# Substitutions at the interface of a thioredoxin minibinder

The target was a thioredoxin from Flavobacteriaceae: MRFFKFGCALLGMLTFFNCKKNQSEAIELITAAEMKEISKIEGIQLVDVRTPGEYKVGHLPNALNIDFLDKNFEANIQQLDKTRPVIVYCQRGGRSAKCASRLIANGFVKIYDLDRGFSKWKSSGLEVEN

The starting design was a 79-residue helical minibinder: SEEEEEIEELLEITKEKAADNPEAQKMRQIMLEPYEAYKREGADSEEEEERQLKNILNDLKFVLVIHKIKERRERERQQ

Predicted complex (target, then binder):
Amino acid sequence: MRFFKFGCALLGMLTFFNCKKNQSEAIELITAAEMKEISKIEGIQLVDVRTPGEYKVGHLPNALNIDFLDKNFEANIQQLDKTRPVIVYCQRGGRSAKCASRLIANGFVKIYDLDRGFSKWKSSGLEVEN
Amino acid sequence: SEEEEEIEELLEITKEKAADNPEAQKMRQIMLEPYEAYKREGADSEEEEERQLKNILNDLKFVLVIHKIKERRERERQQ
């Protein structure tokens, strides 16, 4: 009984610490103007989490499409390097915010979320690929 | 290699730029860990070596851009 209580307390403390730290420090919003600066860098992990149909109509240059709502999402993110930063975006920011939290829960160390998504990017006159 | 030389140069630049910014210091440490692991363990092939060094280099450039963005945000907040 004493060892069981001690083990449970230690396990609970570790779980609580990791959860809070990852959520508050690991996810950061960036603006379309800031993303324009970042997009000049080769080889960044830029992910469009919208549907394939939305992606085909237009997306940020060099974005990889991984649909957040796909039943295979957990398998599809295995192609990403969890130790490197990931930039996610969706249409207006709703899906990408939820996606960012799920990526942290899957061991990703740092996520940038494009504020107001593809809609703001496009309305700002920035380059669109299709 | 030229990539290793550029990585070490950028590490020095990021060290100076991050001196007064604890969050920038944390970001630098996250990117520094892959390079230290590379130096310790190496790579299994020349192709893997180049891929690892390119990723490290590009991620360091990314940290520098993020640092510049955060400094700009702080200046605008103080205005």
């Amino acid at each position: 009984m004493r060892f069981f209580k001690f083990g449970c307390a230690l396990l609970g403390m570790l779980t609580f610490f990791n959860c809070k730290k990852n959520q508050s420090e690991a996810i950061e919003l960036i603006t379309a103007a800031e993303m324009k600066e970042i997009s000049k860098i080769e080889g960044i992990q830029l992910v469009d989490v919208r549907t394939p149909g939305e992606y085909k109509v237009g997306h940020l240059p060099n974005a990889l499409n991984i649909d957040f709502l796909d039943k295979n999402f957990e398998a599809n993110i295995q192609q990403l390097d969890k130790t490197r930063p990931v930039i996610v975006y969706c249409q207006r920011g709703g899906r990408s915010a939820k996606c960012a939290s799920r990526l942290i829960a899957n061991g990703f160390v740092k996520i940038y979320d494009l504020d107001r998504g593809f809609s703001k990017w496009k309305s700002s006159g920035l380059e669109v690929e299709n | 290699s030229e990539e290793e030389e550029e990585i070490e140069e950028l590490l020095e630049i990021t060290k100076e730029k991050a001196a007064d910014n604890p969050e920038a210091q944390k970001m630098r440490q996250i990117m520094l860990e892959p390079y230290e692991a590379y130096k310790r363990e190496g790579a299994d092939s020349e192709e893997e070596e180049e891929r690892q060094l390119k990723n490290i280099l590009n991620d360091l450039k990314f940290v520098l851009v993020i640092h510049k963005i955060k400094e700009r945000r702080e200046r605008e907040r103080q205005q």

All structures, and the effect of each sequence change, were computed rather than measured.

The binder's third helix made most of the contacts. At its middle, F62, V65, I66 and I69 covered a hydrophobic patch formed by target I38, I41, P85, I87 and Y112. On one side, binder N55 and D59 met target R84. On the other, binder K68, K70, R72 and R73 formed salt bridges with an acidic cluster of target E28, E34 and E37. From the second helix, K26 paired with target E25, M31 rested on target P85, and E23 lay near the like-charged target E28.

Substitutions are named by binder position, and each step was made on, and compared with, the best design so far.

## The hydrophobic patch and its borders

In step 1, the complex bearing F62->L + R73->Q was predicted to be about as tight as the starting one. L62 remained in the patch, trading target P85 and Y112 for I44. Q73 only grazed target E34, giving up the arginine's salt bridges and its hydrogen bond to the backbone of target L29. The changes may have been individually mild or may have offset each other, and the starting design was retained.

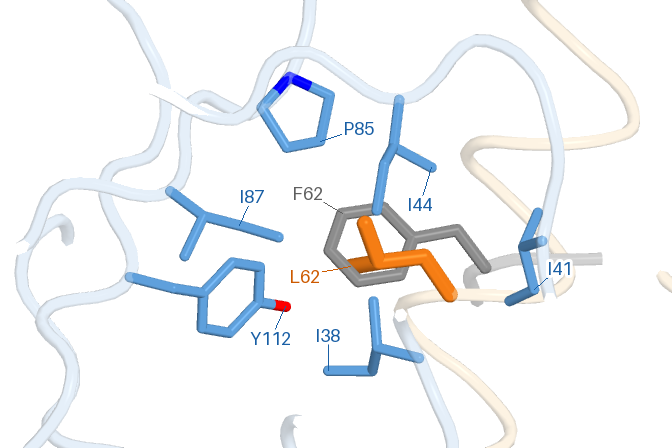
F62->L beside target I38, I41, I44, P85, I87 and Y112, with the old side chain gray, the new one orange and target residues blue. Only one of the repeated predictions is pictured each time, with dashes for its possible hydrogen bonds; only those that persist from model to model count as bonds in the text.

In step 2, N55->Y + F62->Q was expected to weaken binding greatly. No reliable pose emerged, so new contacts could not be assigned. A polar amide plausibly suited the hydrophobic patch poorly, though the bulky tyrosine beside target R84 may also have interfered.

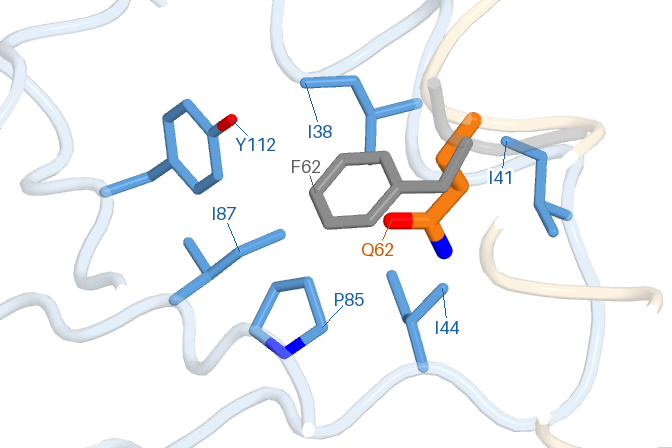
F62->Q laid onto the earlier design's pose, with target I38, I41, I44, P85, I87 and Y112.

Step 3 tried D59->A + I66->V, and modelled binding dropped sharply. A59 still touched target R84 but could not form the salt bridge, while V66 contacted target Y112 and I38. The binder shifted, losing its hydrogen bonds to the backbone of target E42 and L29 from N58 and R73. The missing charge pair was a likely contributor.

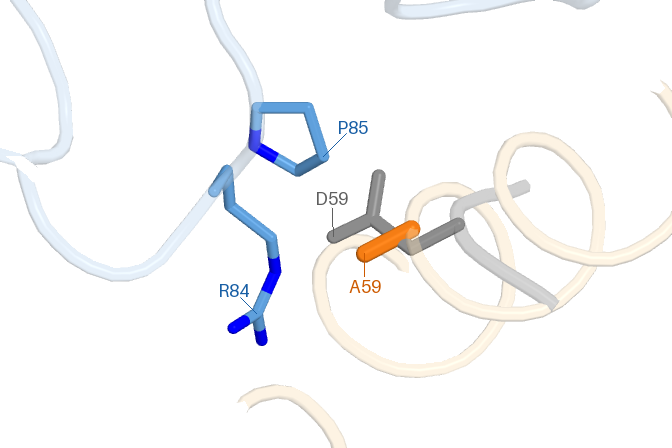
D59->A with target R84 and P85.

Given M31->R + F62->L in step 4, predicted binding improved, and this became the best design so far. R31 left the methionine's contact with target P85 and hydrogen-bonded to the side chain and backbone of target T83, despite the nearby positive R84. L62 packed against target I38, I41, I44 and P85. Binder M27 now lay on target P85 and K110, and binder E23 paired with K110. Better anchoring of the second helix may explain the gain, although neither substitution was tested alone.

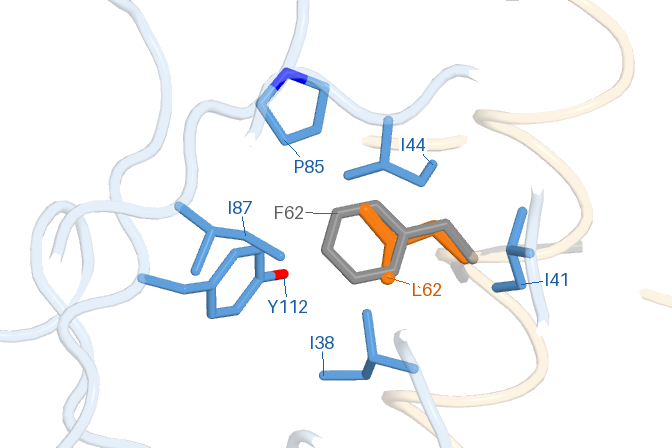
F62->L among target I38, I41, I44, P85, I87 and Y112.

## The loop around target R84

In step 5, the complex with E23->K + D59->E was predicted to be much looser. K23 exchanged the salt bridge to target K110 for one to E25. The longer E59 still paired with target R84, yet binder R31 lost its hydrogen bonds to target T83 and binder M27 left P85. Either change could have unsettled the second helix.

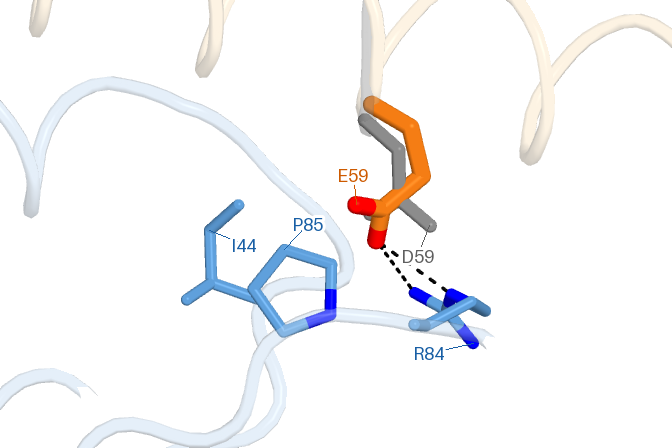
D59->E with target I44, R84 and P85.

In step 6, D59->E + K61->W was expected to weaken binding severely. The variant had no dependable pose. D59 had paired with target R84, and K61 had lain against target I41. Glutamate's extra length or tryptophan's bulk may have fitted badly, but there were no contacts to distinguish these possibilities.

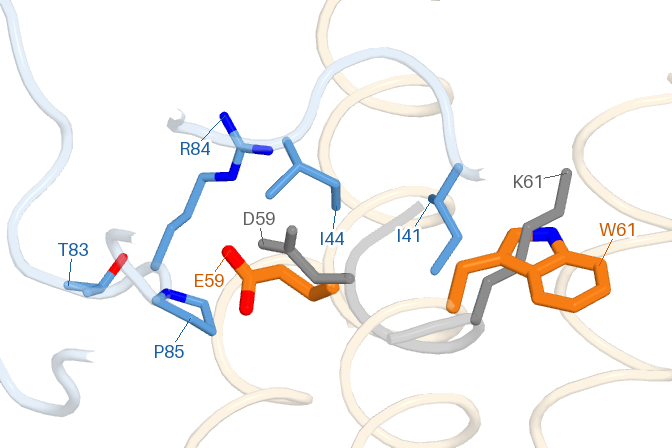
D59->E + K61->W laid onto the earlier design's pose, with target I41, I44, T83, R84 and P85.

Step 7 tried E23->Q + R31->K, and computed binding fell steeply. Neither new residue held a steady contact, so the links to target K110 and T83 both disappeared. The pose shifted, and binder M27 and I30 lost their packing on the target. Glutamine lacks the charge for a salt bridge, and lysine apparently could not reproduce the hydrogen bonding of arginine's broad guanidinium group.

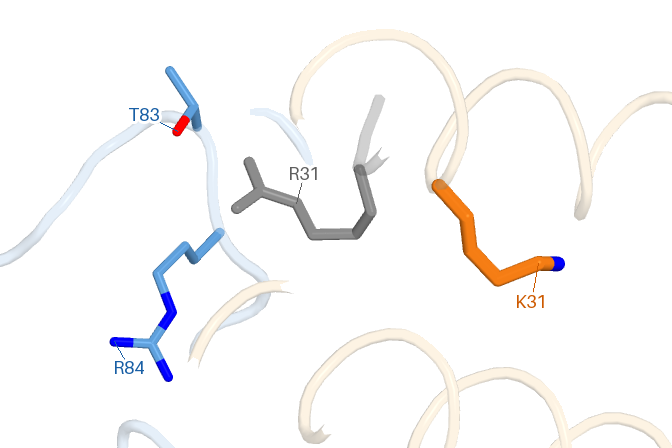
R31->K with target T83 and R84.

Given N55->S + K70->I in step 8, predicted binding was greatly diminished. N55 had packed against and hydrogen-bonded to target R84, which serine was probably too short to reach. I70 gave up the lysine's salt bridge to target E28 and found no replacement. Binder D59 also lost its packing on target R84, suggesting a wider loosening along this loop.

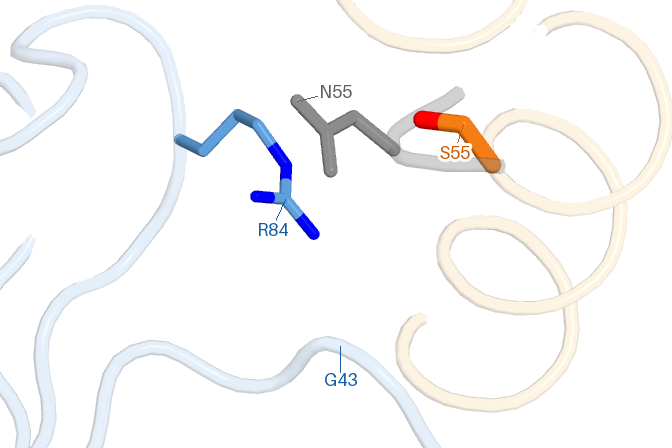
N55->S with target G43 and R84.

In step 9, the complex bearing N55->D + R72->A was modelled as far looser. D55 replaced the hydrogen bond to target R84 with a salt bridge, whereas A72 lost the one to target E37. Binder L62 also came away from target I41. The new charge pair either failed to offset these losses or was itself unfavorable so close to the acidic binder D59.

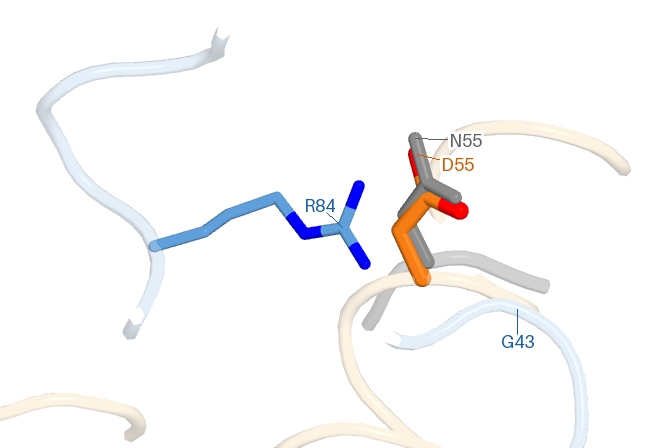
N55->D with target G43 and R84.

## The helical face around target I38

In step 10, P34->I + V65->L was expected to strengthen binding, and the pair was carried forward. V65 had touched only target I41, while the longer leucine spanned E37, I38 and I41. In the second helix, binder I34 merely brushed target T83, where proline had made no steady contact, and binder M27 gained target V109. Fuller coverage of the patch and removal of a helix-distorting proline could both have helped.

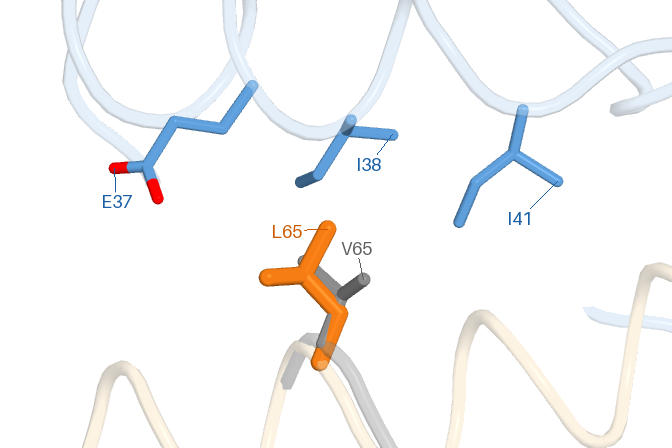
V65->L with target E37, I38 and I41.

Step 11 tried K26->R + I66->M, and modelled binding rose, making this the best design so far. The flexible methionine kept the isoleucine's contact with target Y112 and added I38. Position 26, in the second helix, had no steady target contact before or after. The contacts therefore pointed to M66, although it was not tested alone. The gain came despite binder K70 losing its salt bridge to target E28.

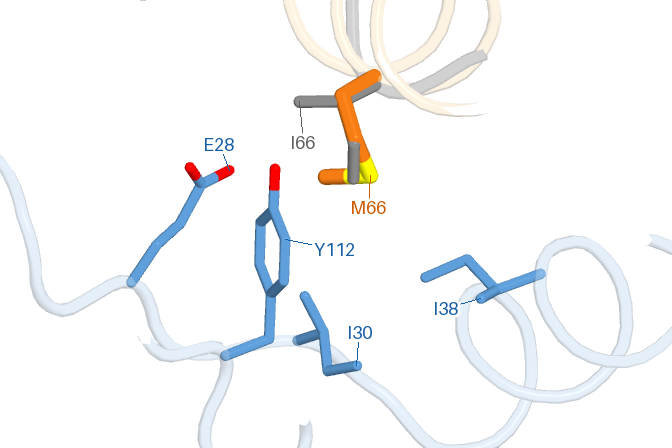
I66->M with target E28, I30, I38 and Y112.

## The charged rims and the central patch

Given D59->I + R73->E in step 12, predicted binding was much diminished. I59 lost the salt bridge to target R84 and only skimmed T83, P85 and V109. E73 placed a negative charge against target E34, where arginine had paired with both E28 and E34. The pose shifted, plausibly because charge complementarity was lost at both ends of the patch.

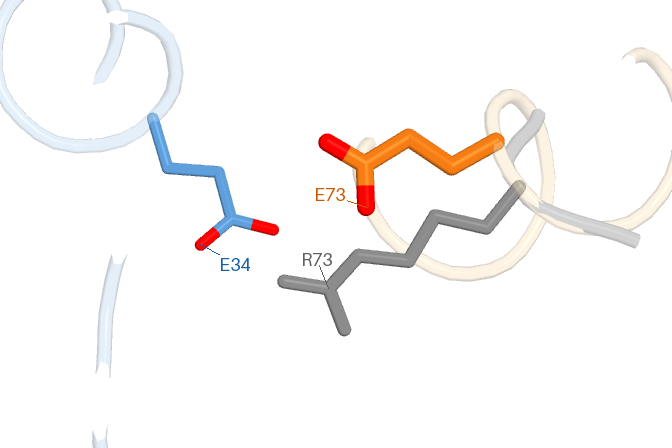
R73->E beside target E34, with the old binder laid onto the new pose.

In step 13, the complex with R31->N + L62->Y was predicted to be considerably looser. N31 made no steady contact, forfeiting the hydrogen bonds to target T83. Y62 stayed in the patch, exchanging target I44 for Y112, but the binder moved and its M27 and I30 left target V109. Asparagine was probably too short, and tyrosine's hydroxyl may have been unwelcome among nonpolar neighbors.

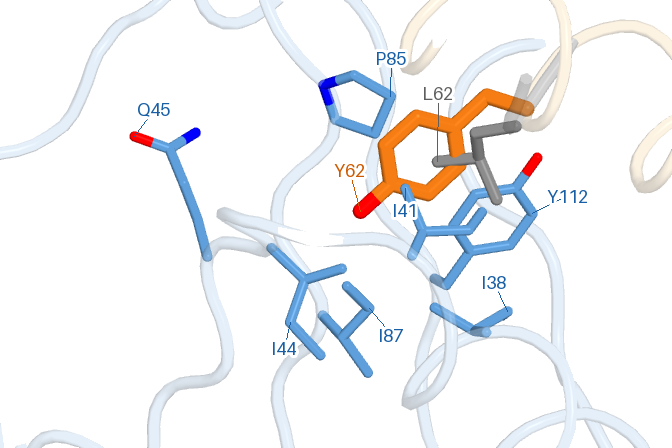
L62->Y with target I38, I41, I44, Q45, P85, I87 and Y112.

In step 14, M27->Y + M66->R was expected to weaken binding markedly. Y27 kept target P85 and V109 but traded K110 for R84. R66 stayed on target Y112 and formed a salt bridge with E28, at the expense of packing on I38. A charge at the edge of the patch may have cost more than the bridge returned, or the rigid ring at 27 may have fitted less well than methionine.

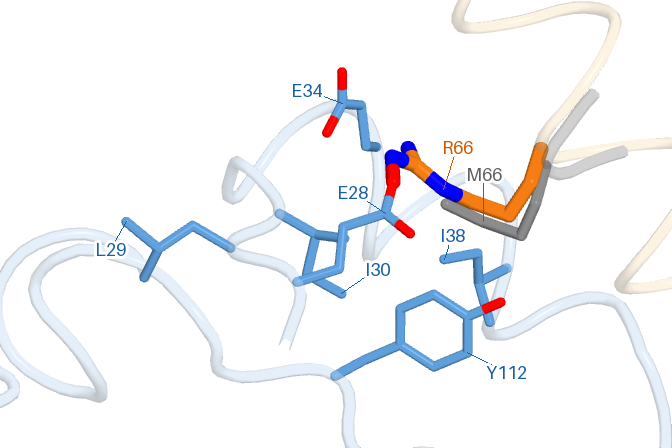
M66->R with target E28, L29, I30, E34, I38 and Y112.

Step 15 tried R26->E + R31->M, and computed binding dropped heavily. The binder adopted a different pose, in which E26, at a position previously free of steady contacts, faintly touched target F16 and K20. M31 could not donate hydrogen bonds to target T83 and held no contact. Methionine had supported the original pose in the starting design, so its return alone did not readily explain the move.

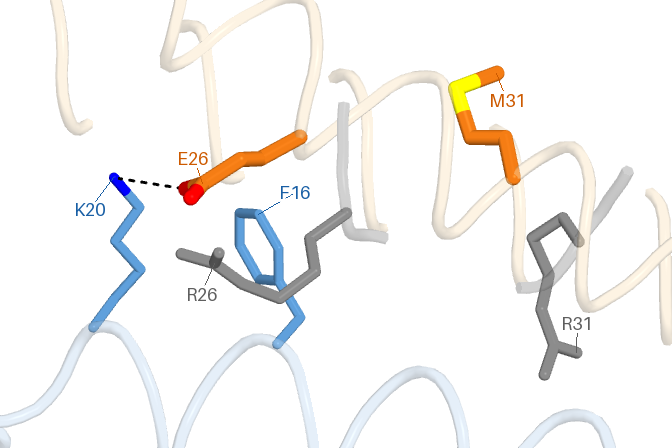
R26->E + R31->M with target F16 and K20, the old binder laid onto the new pose.

Given M66->R + R73->Y in step 16, predicted binding was far weaker. No trustworthy pose was obtained. The pair put a charge where methionine had covered target I38 and Y112, and removed the charge facing target E28 and E34. Either could have been responsible.

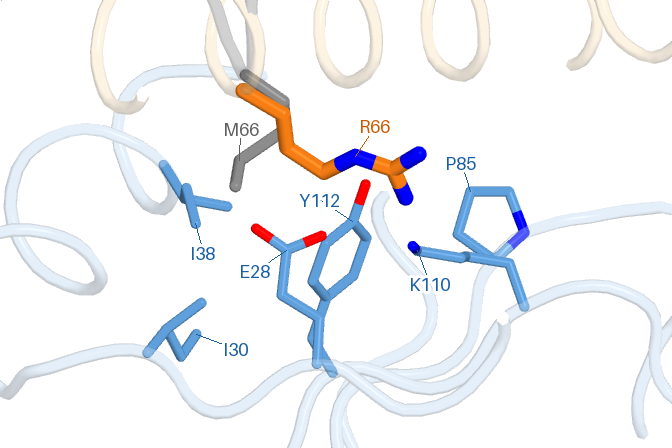
M66->R laid onto the earlier design's pose, with target E28, I30, I38, P85, K110 and Y112.

In step 17, the complex bearing N58->K + D59->Q was modelled as looser. K58, in the third helix, still touched target E42 but lost the asparagine's hydrogen bond to its backbone and the packing on I41. No salt bridge replaced them. The neutral Q59 rested on target R84 without pairing with its charge. Both side chains thus kept a partner but lost a polar interaction, which probably explained the decline.

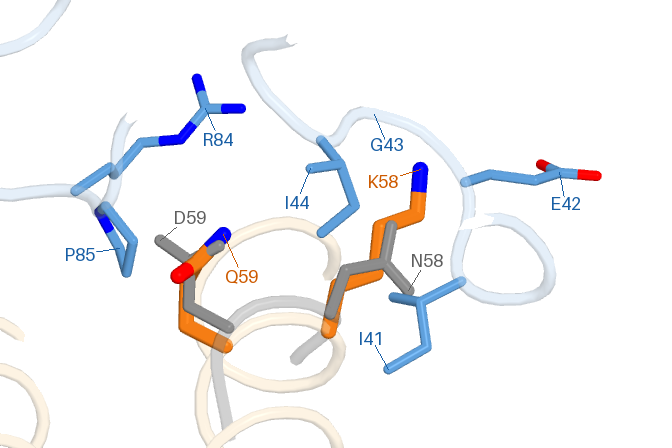
N58->K + D59->Q with target I41, E42, G43, I44, R84 and P85.

In step 18, R31->D + R73->H was expected to weaken binding. D31 lost hold of target T83, and the pose shifted, with binder R26 taking up a hydrogen bond to that residue's backbone. H73 preserved the hydrogen bond to the backbone of target L29 and packed on E28 and L29, but formed neither salt bridge. These partial replacements may have limited the loss.

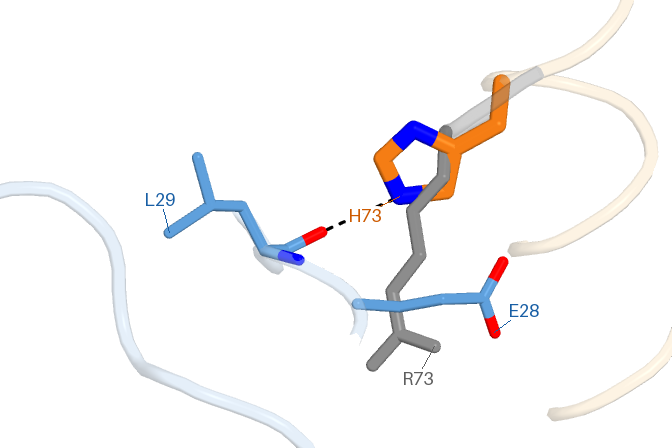
R73->H with target E28 and L29, the old binder laid onto the new pose.

## What the predictions favored

The best design overall came from step 11 and carried K26->R + M31->R + P34->I + F62->L + V65->L + I66->M. It had a confidently modelled interface and was predicted to bind far better than the starting design.

Its sequence was: SEEEEEIEELLEITKEKAADNPEAQRMRQIRLEIYEAYKREGADSEEEEERQLKNILNDLKLVLLMHKIKERRERERQQ

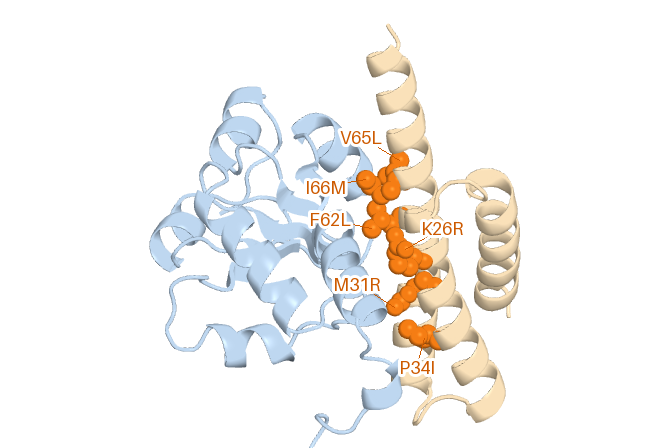
The whole final complex, with the target pale blue, the binder pale orange and side chains that differ from the start as orange spheres.

Because substitutions came in pairs, preferences at single positions remained inferences. At the center, the predictions favored nonpolar side chains, with binder L62, L65 and M66 covering target I38, I41, I44, P85 and Y112. Phenylalanine was also accommodated at 62. Variants with glutamine or tyrosine there, or with valine or arginine at 66, fared poorly.

Along the target's T83–P85 loop, the predictions favored arginine at binder 31 to hydrogen-bond with T83, and asparagine at 55 and aspartate at 59 to meet R84. Every replacement of these residues, even a conservative one, accompanied weaker predicted binding. Nearby, binder N58 held the backbone of target E42, binder M27 and I30 packed on target V109, and binder E23 paired with target K110.

Facing the target's acidic E28, E34 and E37, the predictions favored arginines at binder 72 and 73, although glutamine at 73 was tolerated in one pairing. Overall, they favored a well-filled hydrophobic center with acidic partners for target R84 and K110 and basic partners for the acidic cluster. They argued against polar groups in the center, charge reversals at the rims, and new salt bridges gained at the expense of existing packing or hydrogen bonds.